How does a binder cover an exposed hydrophobic patch while also satisfying the serines, charged side chains and backbone groups around it? That is the problem posed by this largely helical site on the carrier domain of the nonribosomal peptide synthetase vlms from Lecanicillium sp. The binder is a nanobody (VHH).

Target sequence: APRTTMEKKLRDLFAATLQLTPDNFGINDSFFRLGGDSVAAMKMTAAARALDLPLSVVDIFRFPILADLAEATELKC

Starting nanobody: EVQLVESGGRLVRTGGSLRLSCAASGSLSRLKEVGWFRQAPGKEREVVALINVGDGSTWHADFVKGRFTISRDNAKNTVYLQMNSLKPEDTAVYYCAAIEEKTDRSYWGQGTQVTVSS

Predicted structure:
Amino acid sequence: APRTTMEKKLRDLFAATLQLTPDNFGINDSFFRLGGDSVAAMKMTAAARALDLPLSVVDIFRFPILADLAEATELKC
Amino acid sequence: EVQLVESGGRLVRTGGSLRLSCAASGSLSRLKEVGWFRQAPGKEREVVALINVGDGSTWHADFVKGRFTISRDNAKNTVYLQMNSLKPEDTAVYYCAAIEEKTDRSYWGQGTQVTVSS
């Protein structure tokens, strides 16, 4: 279960982008294992920008696991 | 474990062309996504182009669209970035990165320097 506000935001972004139910994956799941690809990564960063979150494709490649990605994104805020 | 080694970066004049190579230490079929990224001095690293190994689909950033092309050669286990119409703002260290199919671990190369002079 998400432990922080950023983890909750990224869970919702993962779910919306990958068309998943938020309860069907956890904070230790990988974007790419959940079915993410290059197109999905670009869509997710666009959605994040609309929410004023500094999420980049570089970050997704560096930290594909949700919890790690949330930590990296939080540090950029 | 996957090793990625970039090569081909050098000094070129504005308007010139250059091809970068990213050699993988095994079959490209072990990889899911491969990308070229770049980092100019004092700037954040940014995505340049991406390729899905499974279906071969590609994506290119708007700032390089029409000038740069990502491609691959499965027989040589190599991903390329063809760079045409180079501009001084393309000066950066270029990195190749990949996501391993089975583990989703990310691997990054050490980078190759591209310098475009006016």

All structures here are predicted, and every verdict on binding is computed from them, not measured. Residues are numbered sequentially along each chain, without an antibody numbering scheme. Substitutions are always in the binder, and each variant is built on the best design so far.

## Variant 1

L50 in CDR2 rests against target S38 and F61, while A97 and T103 in CDR3 graze target F61 and R33, respectively. Do L50F, A97R and T103S make a better binder than the starting design?

No, predicted binding is far poorer, and the starting design stays. No reliable pose emerges, so contacts cannot explain the loss.

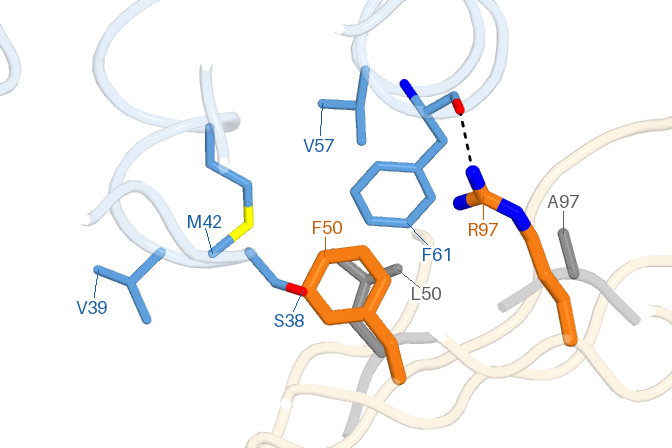
L50F and A97R near target S38, M42 and F61, with old side chains gray, new ones orange and target residues blue. Dashes in these pictures mark polar contacts in a single prediction; the discussion ignores those that don't recur across predictions.

## Variant 2

E33 in CDR1 touches target F32, D37, S38 and F61, hydrogen-bonding to the side chain and backbone of S38. R105 in CDR3 has no steady partner. Is there any benefit from E33I with R105P?

Neither benefit nor harm is predicted, and the pair is not kept. I33 retains the packing but not the hydrogen bonds, and binder D104 loses target S30 and F32. Less repulsion from target D37 may compensate, as may new bonds from binder K32 and N52 to target G36 and S38.

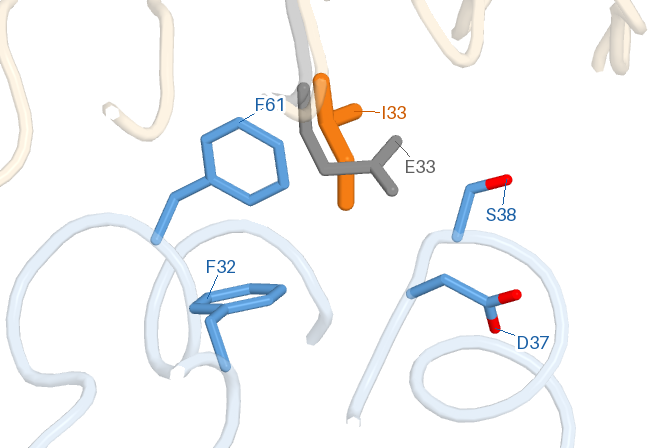
E33I among target F32, D37, S38 and F61.

## Variant 3

T103G removes a CDR3 side chain that only brushes target R33. Is it true that this variant and the starting design bind about equally?

False: the variant is predicted to bind better and becomes the best design so far. The G103 backbone hydrogen-bonds to target S30, taking over from binder D104. Glycine's flexibility probably lets the loop turn into this position.

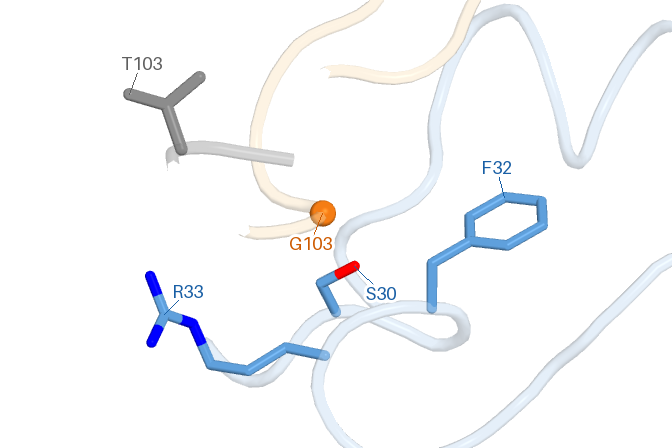
T103G near target S30, F32 and R33, with the old binder laid onto the new pose.

## Variant 4

In CDR3, D104 forms a salt bridge with target R33, and S106 hydrogen-bonds to the backbone of target F61. Is the version with D104Q and S106M a better binder?

No, it is modelled as far poorer and is dropped. Q104 merely rests on target R33, M106 lies against target F32, F61 and P64, and CDR1 loses some contact with those rings. The new packing seems a poor exchange for two polar links.

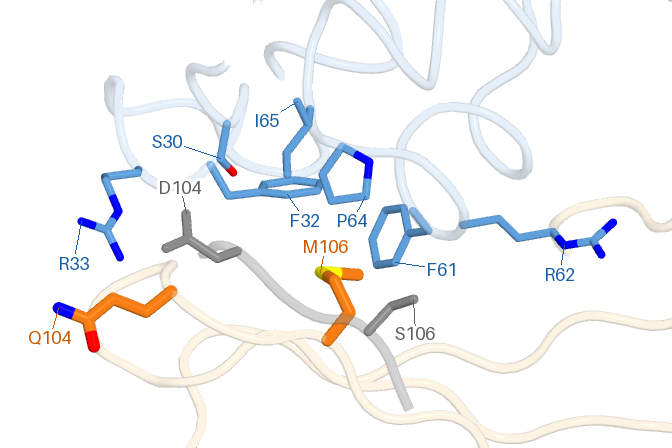
S106M and D104Q near target F32, R33, F61 and P64.

## Variant 5

Binder E33 hydrogen-bonds to target S38, L50 touches target S38 and F61, and I99 in CDR3 spans target F32 and F61. Does binding gain from E33L, L50T and I99Q?

No, the set is a predicted liability. L33 keeps only the packing, T50 bonds to target S38, and Q99 meets target F32 and P64. Both newly polar residues leave target F61, and binder G103 loses its bond to target S30. Uncovering the aromatic ring is a plausible cost.

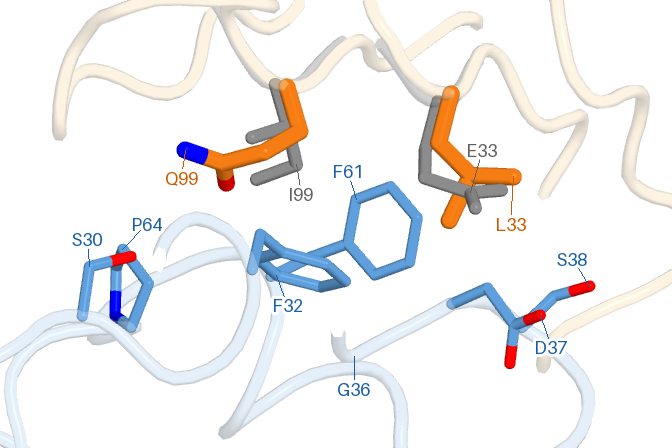
E33L and I99Q near target F32, S38, F61 and P64.

## Variant 6

K32 in CDR1 leans on target F32, while binder E33 and D104 hold target S38 and R33. True or false: do K32R, E33S and D104S leave binding about the same?

True, the predictions are on par, and the variant is set aside. R32 bonds to the backbone of target F32, S33 still bonds to target S38, and S104 gives up the salt bridge. That bridge appears dispensable here, perhaps offset by added contacts such as binder L50 with target M42.

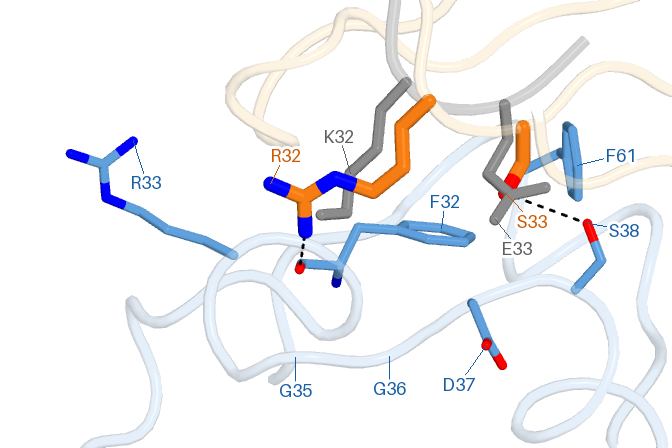
E33S and K32R near target F32, D37, S38 and F61.

## Variant 7

S106L alone replaces the serine that bonds to the backbone of target F61. Does it improve on the best design so far?

No, predicted binding is far weaker. The variant has no dependable pose. Leucine lacks the hydroxyl and adds bulk, and either could matter, which also casts suspicion on the earlier S106M.

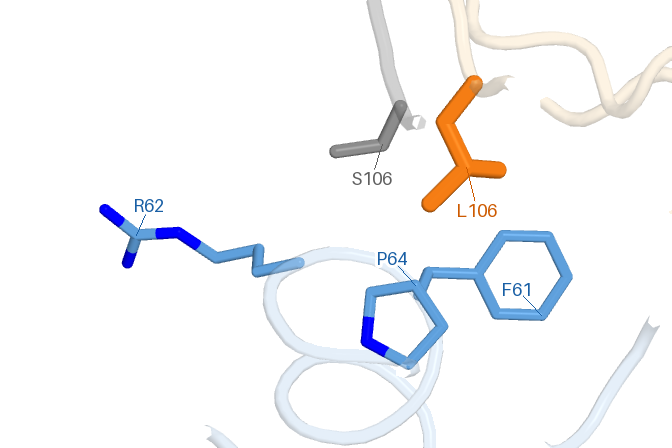
S106L beside target F61, R62 and P64.

## Variant 8

Binder G103 reaches target S30 through its backbone. Is anything gained by G103R?

Nothing, as predicted binding weakens. R103 only skims target R33, and the bond to target S30 disappears. A new backbone bond from binder K102 to target R33 apparently cannot make up for it.

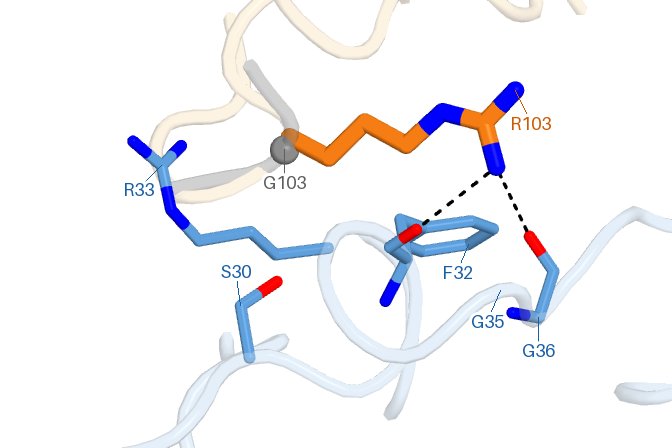
G103R near target S30, F32 and R33.

## Variant 9

In CDR3, I99 covers target F32 and F61, K102 grazes target R33, and G103 bonds to target S30. Is it true that I99V, K102Y and G103S make little difference?

False: the variant is expected to bind worse. V99 still touches both rings and the Y102 backbone bonds to target R33, but S103 loses target S30. Even a small side chain at 103 may disturb the loop, though its effect is not isolated here.

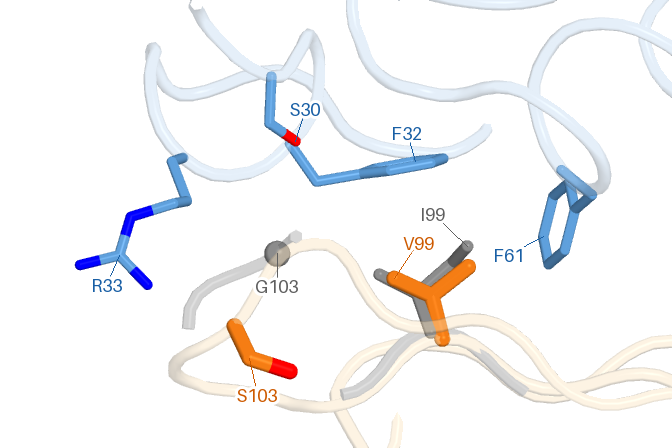
I99V and G103S near target S30, F32, R33 and F61.

## Variant 10

G103K puts a long, flexible side chain on the residue bonded to target S30. Does that make a better binder?

No, a poorer one is predicted. K103 makes no lasting target contact, although binder D104 now touches target S30. As with arginine, the lost backbone bond is the likely cause.

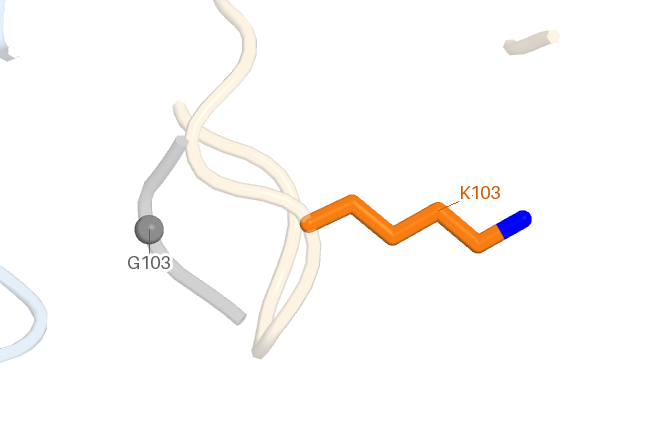
G103K, with the old binder laid onto the new pose.

## Variant 11

Binder E33 and S106 hydrogen-bond to the target backbone at S38 and F61, respectively. Do E33T and S106Y bring any benefit?

None, and the computed penalty is large. No trustworthy pose is found. Since other variants tolerate isoleucine or serine at 33, the bulky tyrosine at 106 is the stronger suspect.

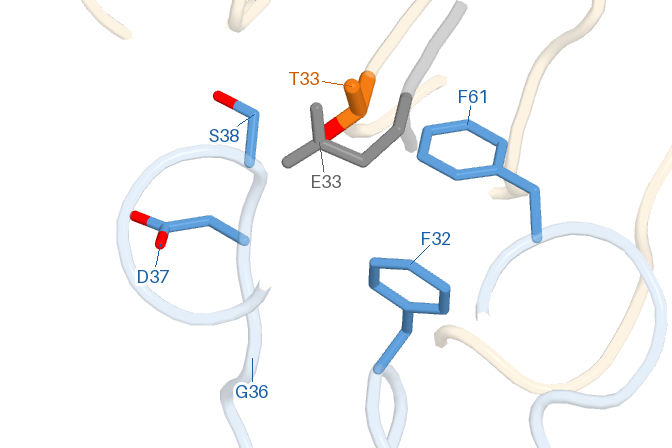
E33T near target F32, D37, S38 and F61.

## Variant 12

Binder K32 lies against target F32, and W59 in CDR2 against target M42. Is it true that the variant with K32R and W59I binds about as well as the best design so far?

False: it is predicted to bind better, and both substitutions are carried forward. R32 adds a hydrogen bond to the backbone of target F32, while I59 touches target S38 and V39 as well as M42. A compact, branched side chain may fit this helix better than a broad ring, but either substitution could supply the gain.

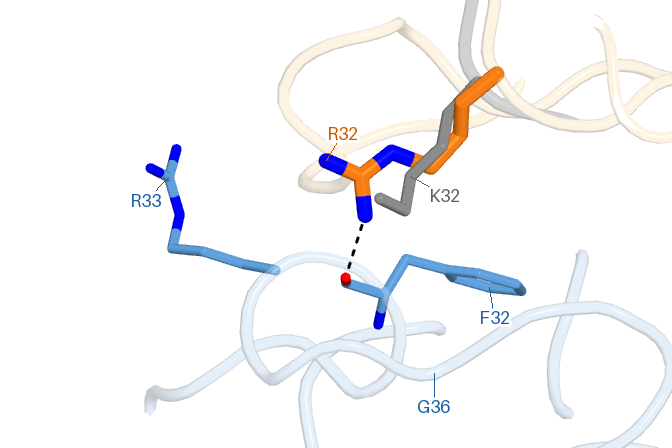
K32R beside target F32, R33 and G36.

## Variant 13

Binder I59 now covers target S38, V39 and M42, A98 in CDR3 brushes target F61, and G103 bonds to target S30. Do I59V, A98I and G103L yield a better binder?

No, a far poorer one in the prediction. V59 no longer reaches target V39, and neither I98 nor L103 holds a steady contact. The losses probably add up, despite binder W108 gaining target V58.

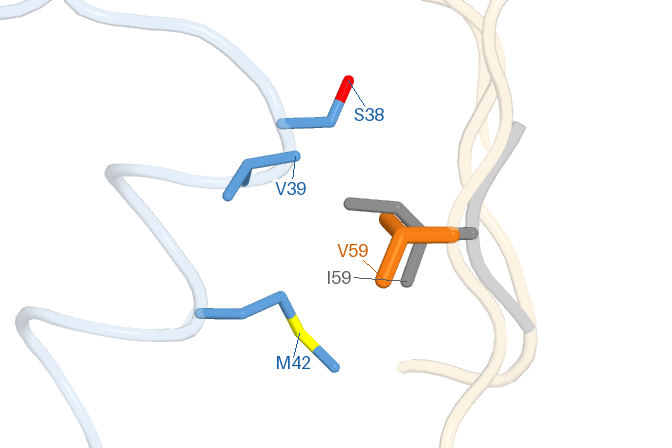
I59V beside target S38, V39 and M42.

## Variant 14

Binder A98 scarcely meets target F61, while I99 sits against target F32 and F61. Does binding benefit from A98W and I99F?

No, they are a severe predicted liability. Without a credible pose there are no contacts to interpret, though two adjacent large rings may crowd the base of CDR3.

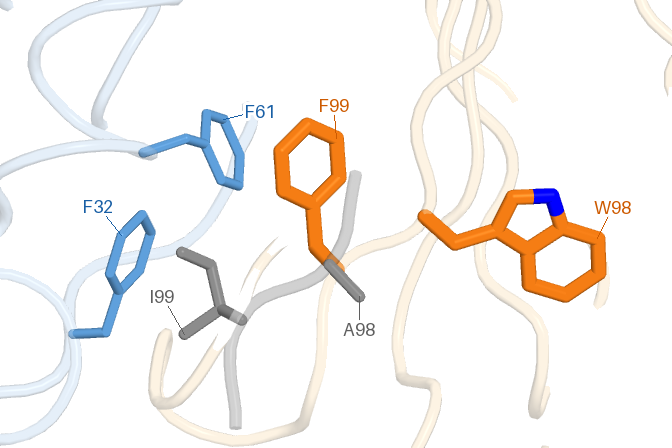
I99F and A98W near target F32 and F61.

## Variant 15

E101 in CDR3 has no regular partner, and G103 bonds to target S30. True or false: is binding roughly unchanged by E101R and G103T?

False, computed binding is worse. Both new residues only graze target R33, and the bond to target S30 goes. Binder R32 also loses its hydrogen bond and sits near the positive target R33, suggesting a disturbance that spreads beyond CDR3.

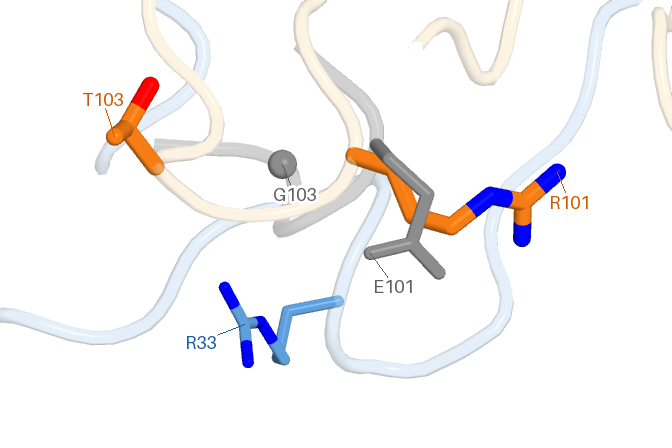
G103T and E101R near target R33, with the old binder laid onto the new pose.

## Variant 16

D55 and S57 in CDR2 make no steady target contact, and K102 in CDR3 just reaches target R33. Is the version with D55S, S57T and K102R a better binder?

Yes, it is predicted to be, and it becomes the best design so far. The contacts do not explain why: S55 and T57 remain unengaged, and R102 lies near the like charge of target R33.

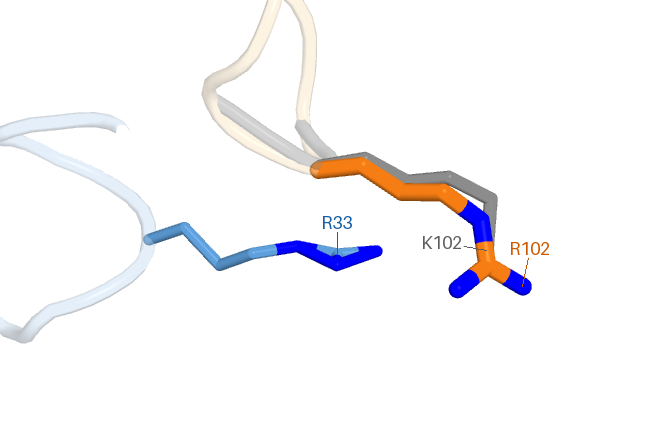
K102R beside target R33.

## Variant 17

G103T, now alone, restores the original threonine at the position bonded to target S30. Is there any benefit?

None: predicted binding falls, and glycine stays. T103 has no steady contact. Binder D104 picks up the bond to target S30, but binder R32 loses its hydrogen bond and W108 leaves target F61. Glycine thus seems to help seat the wider interface.

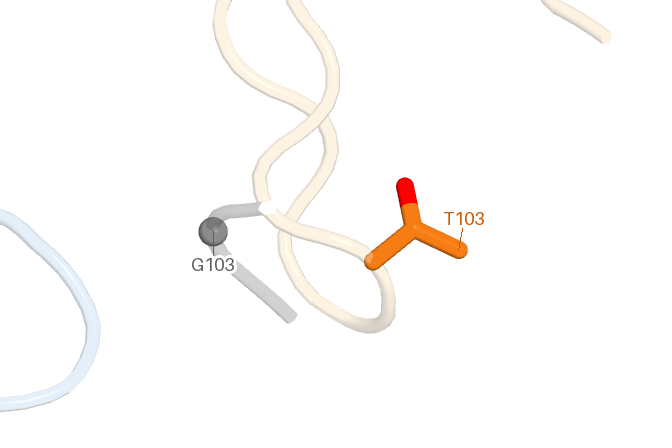
G103T, with the old binder laid onto the new pose.

## Variant 18

Binder E33 and L50 both touch target S38 and F61, and binder R102 lies near target R33. Is it true that E33R, L50F and R102F leave binding about equal?

False: the variant is modelled to bind far worse, with no convincing pose. Larger side chains may overfill the space around target S38 and F61. Both variants containing L50F fare badly, though neither isolates it.

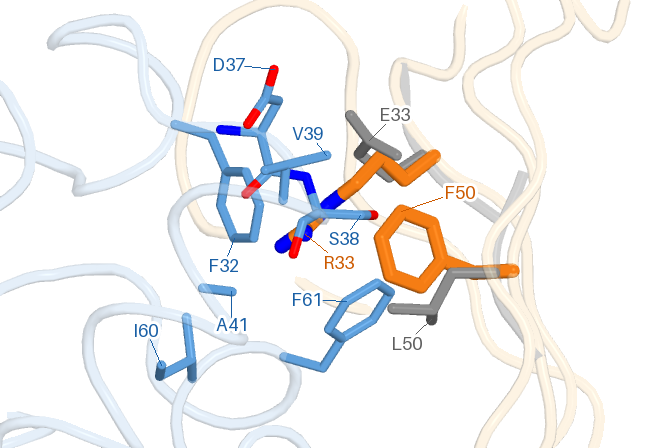
E33R and L50F near target D37, S38 and F61, with the variant laid onto the earlier design's pose.

## Variant 19

N52 in CDR2 brushes target D37, binder I59 covers target S38, V39 and M42, and binder S106 bonds to target F61. Do N52V, I59L and S106R improve the binder?

No, predicted binding is far poorer, and no pose is reliable. The result fits the other bulky replacements of S106, although the CDR2 substitutions may contribute.

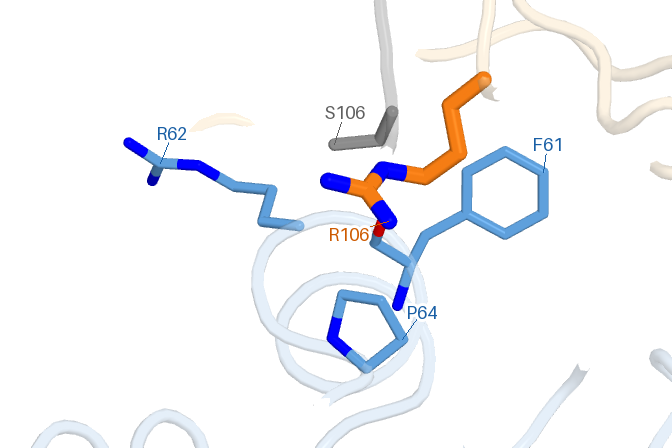
S106R near target F61, R62 and P64.

## The best design and its lessons

The best design overall is variant 16, which carries K32R, D55S, S57T, W59I, K102R and T103G. It has a confidently modelled interface and is predicted to bind far better than the start.

Final sequence: EVQLVESGGRLVRTGGSLRLSCAASGSLSRLREVGWFRQAPGKEREVVALINVGSGTTIHADFVKGRFTISRDNAKNTVYLQMNSLKPEDTAVYYCAAIEERGDRSYWGQGTQVTVSS

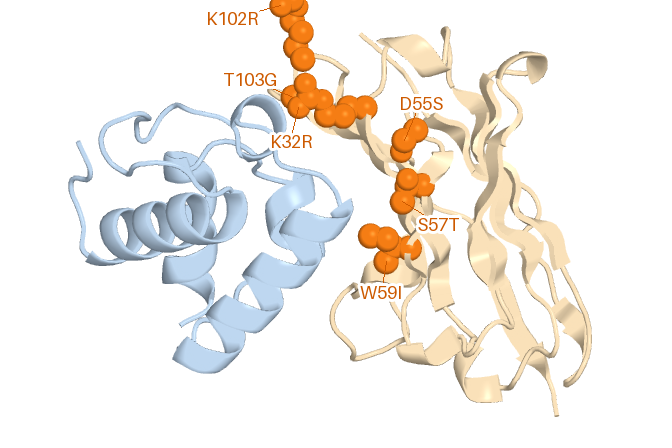
The final complex, with the target pale blue, the binder pale orange and side chains that differ from the start as orange spheres.

The predictions favor hydrophobic cover for target F32 and F61 from binder L50 and I99, supported by framework F37 and W108, while framework V47 and R45 meet target V57 and V58. They also favor binder R32 and I59 as a pair, one bonding to the target backbone and the other covering target V39 and M42.

The clearest preferences, each tested alone, are glycine at binder 103, whose backbone reaches target S30, and the small, polar serine at 106, which bonds to the backbone of target F61. Binder E33 and D104 supply polar links to target S38 and R33 but appear replaceable in some combinations. S55, T57 and R102 are favored only as a group, for no evident reason.

The predictions argue against any side chain at 103 and against bulk at 106. Less certainly, because those substitutions come in groups, they disfavor large side chains at 97 and 98, and aromatic or polar replacements for the medium-sized aliphatic residues at 50 and 99.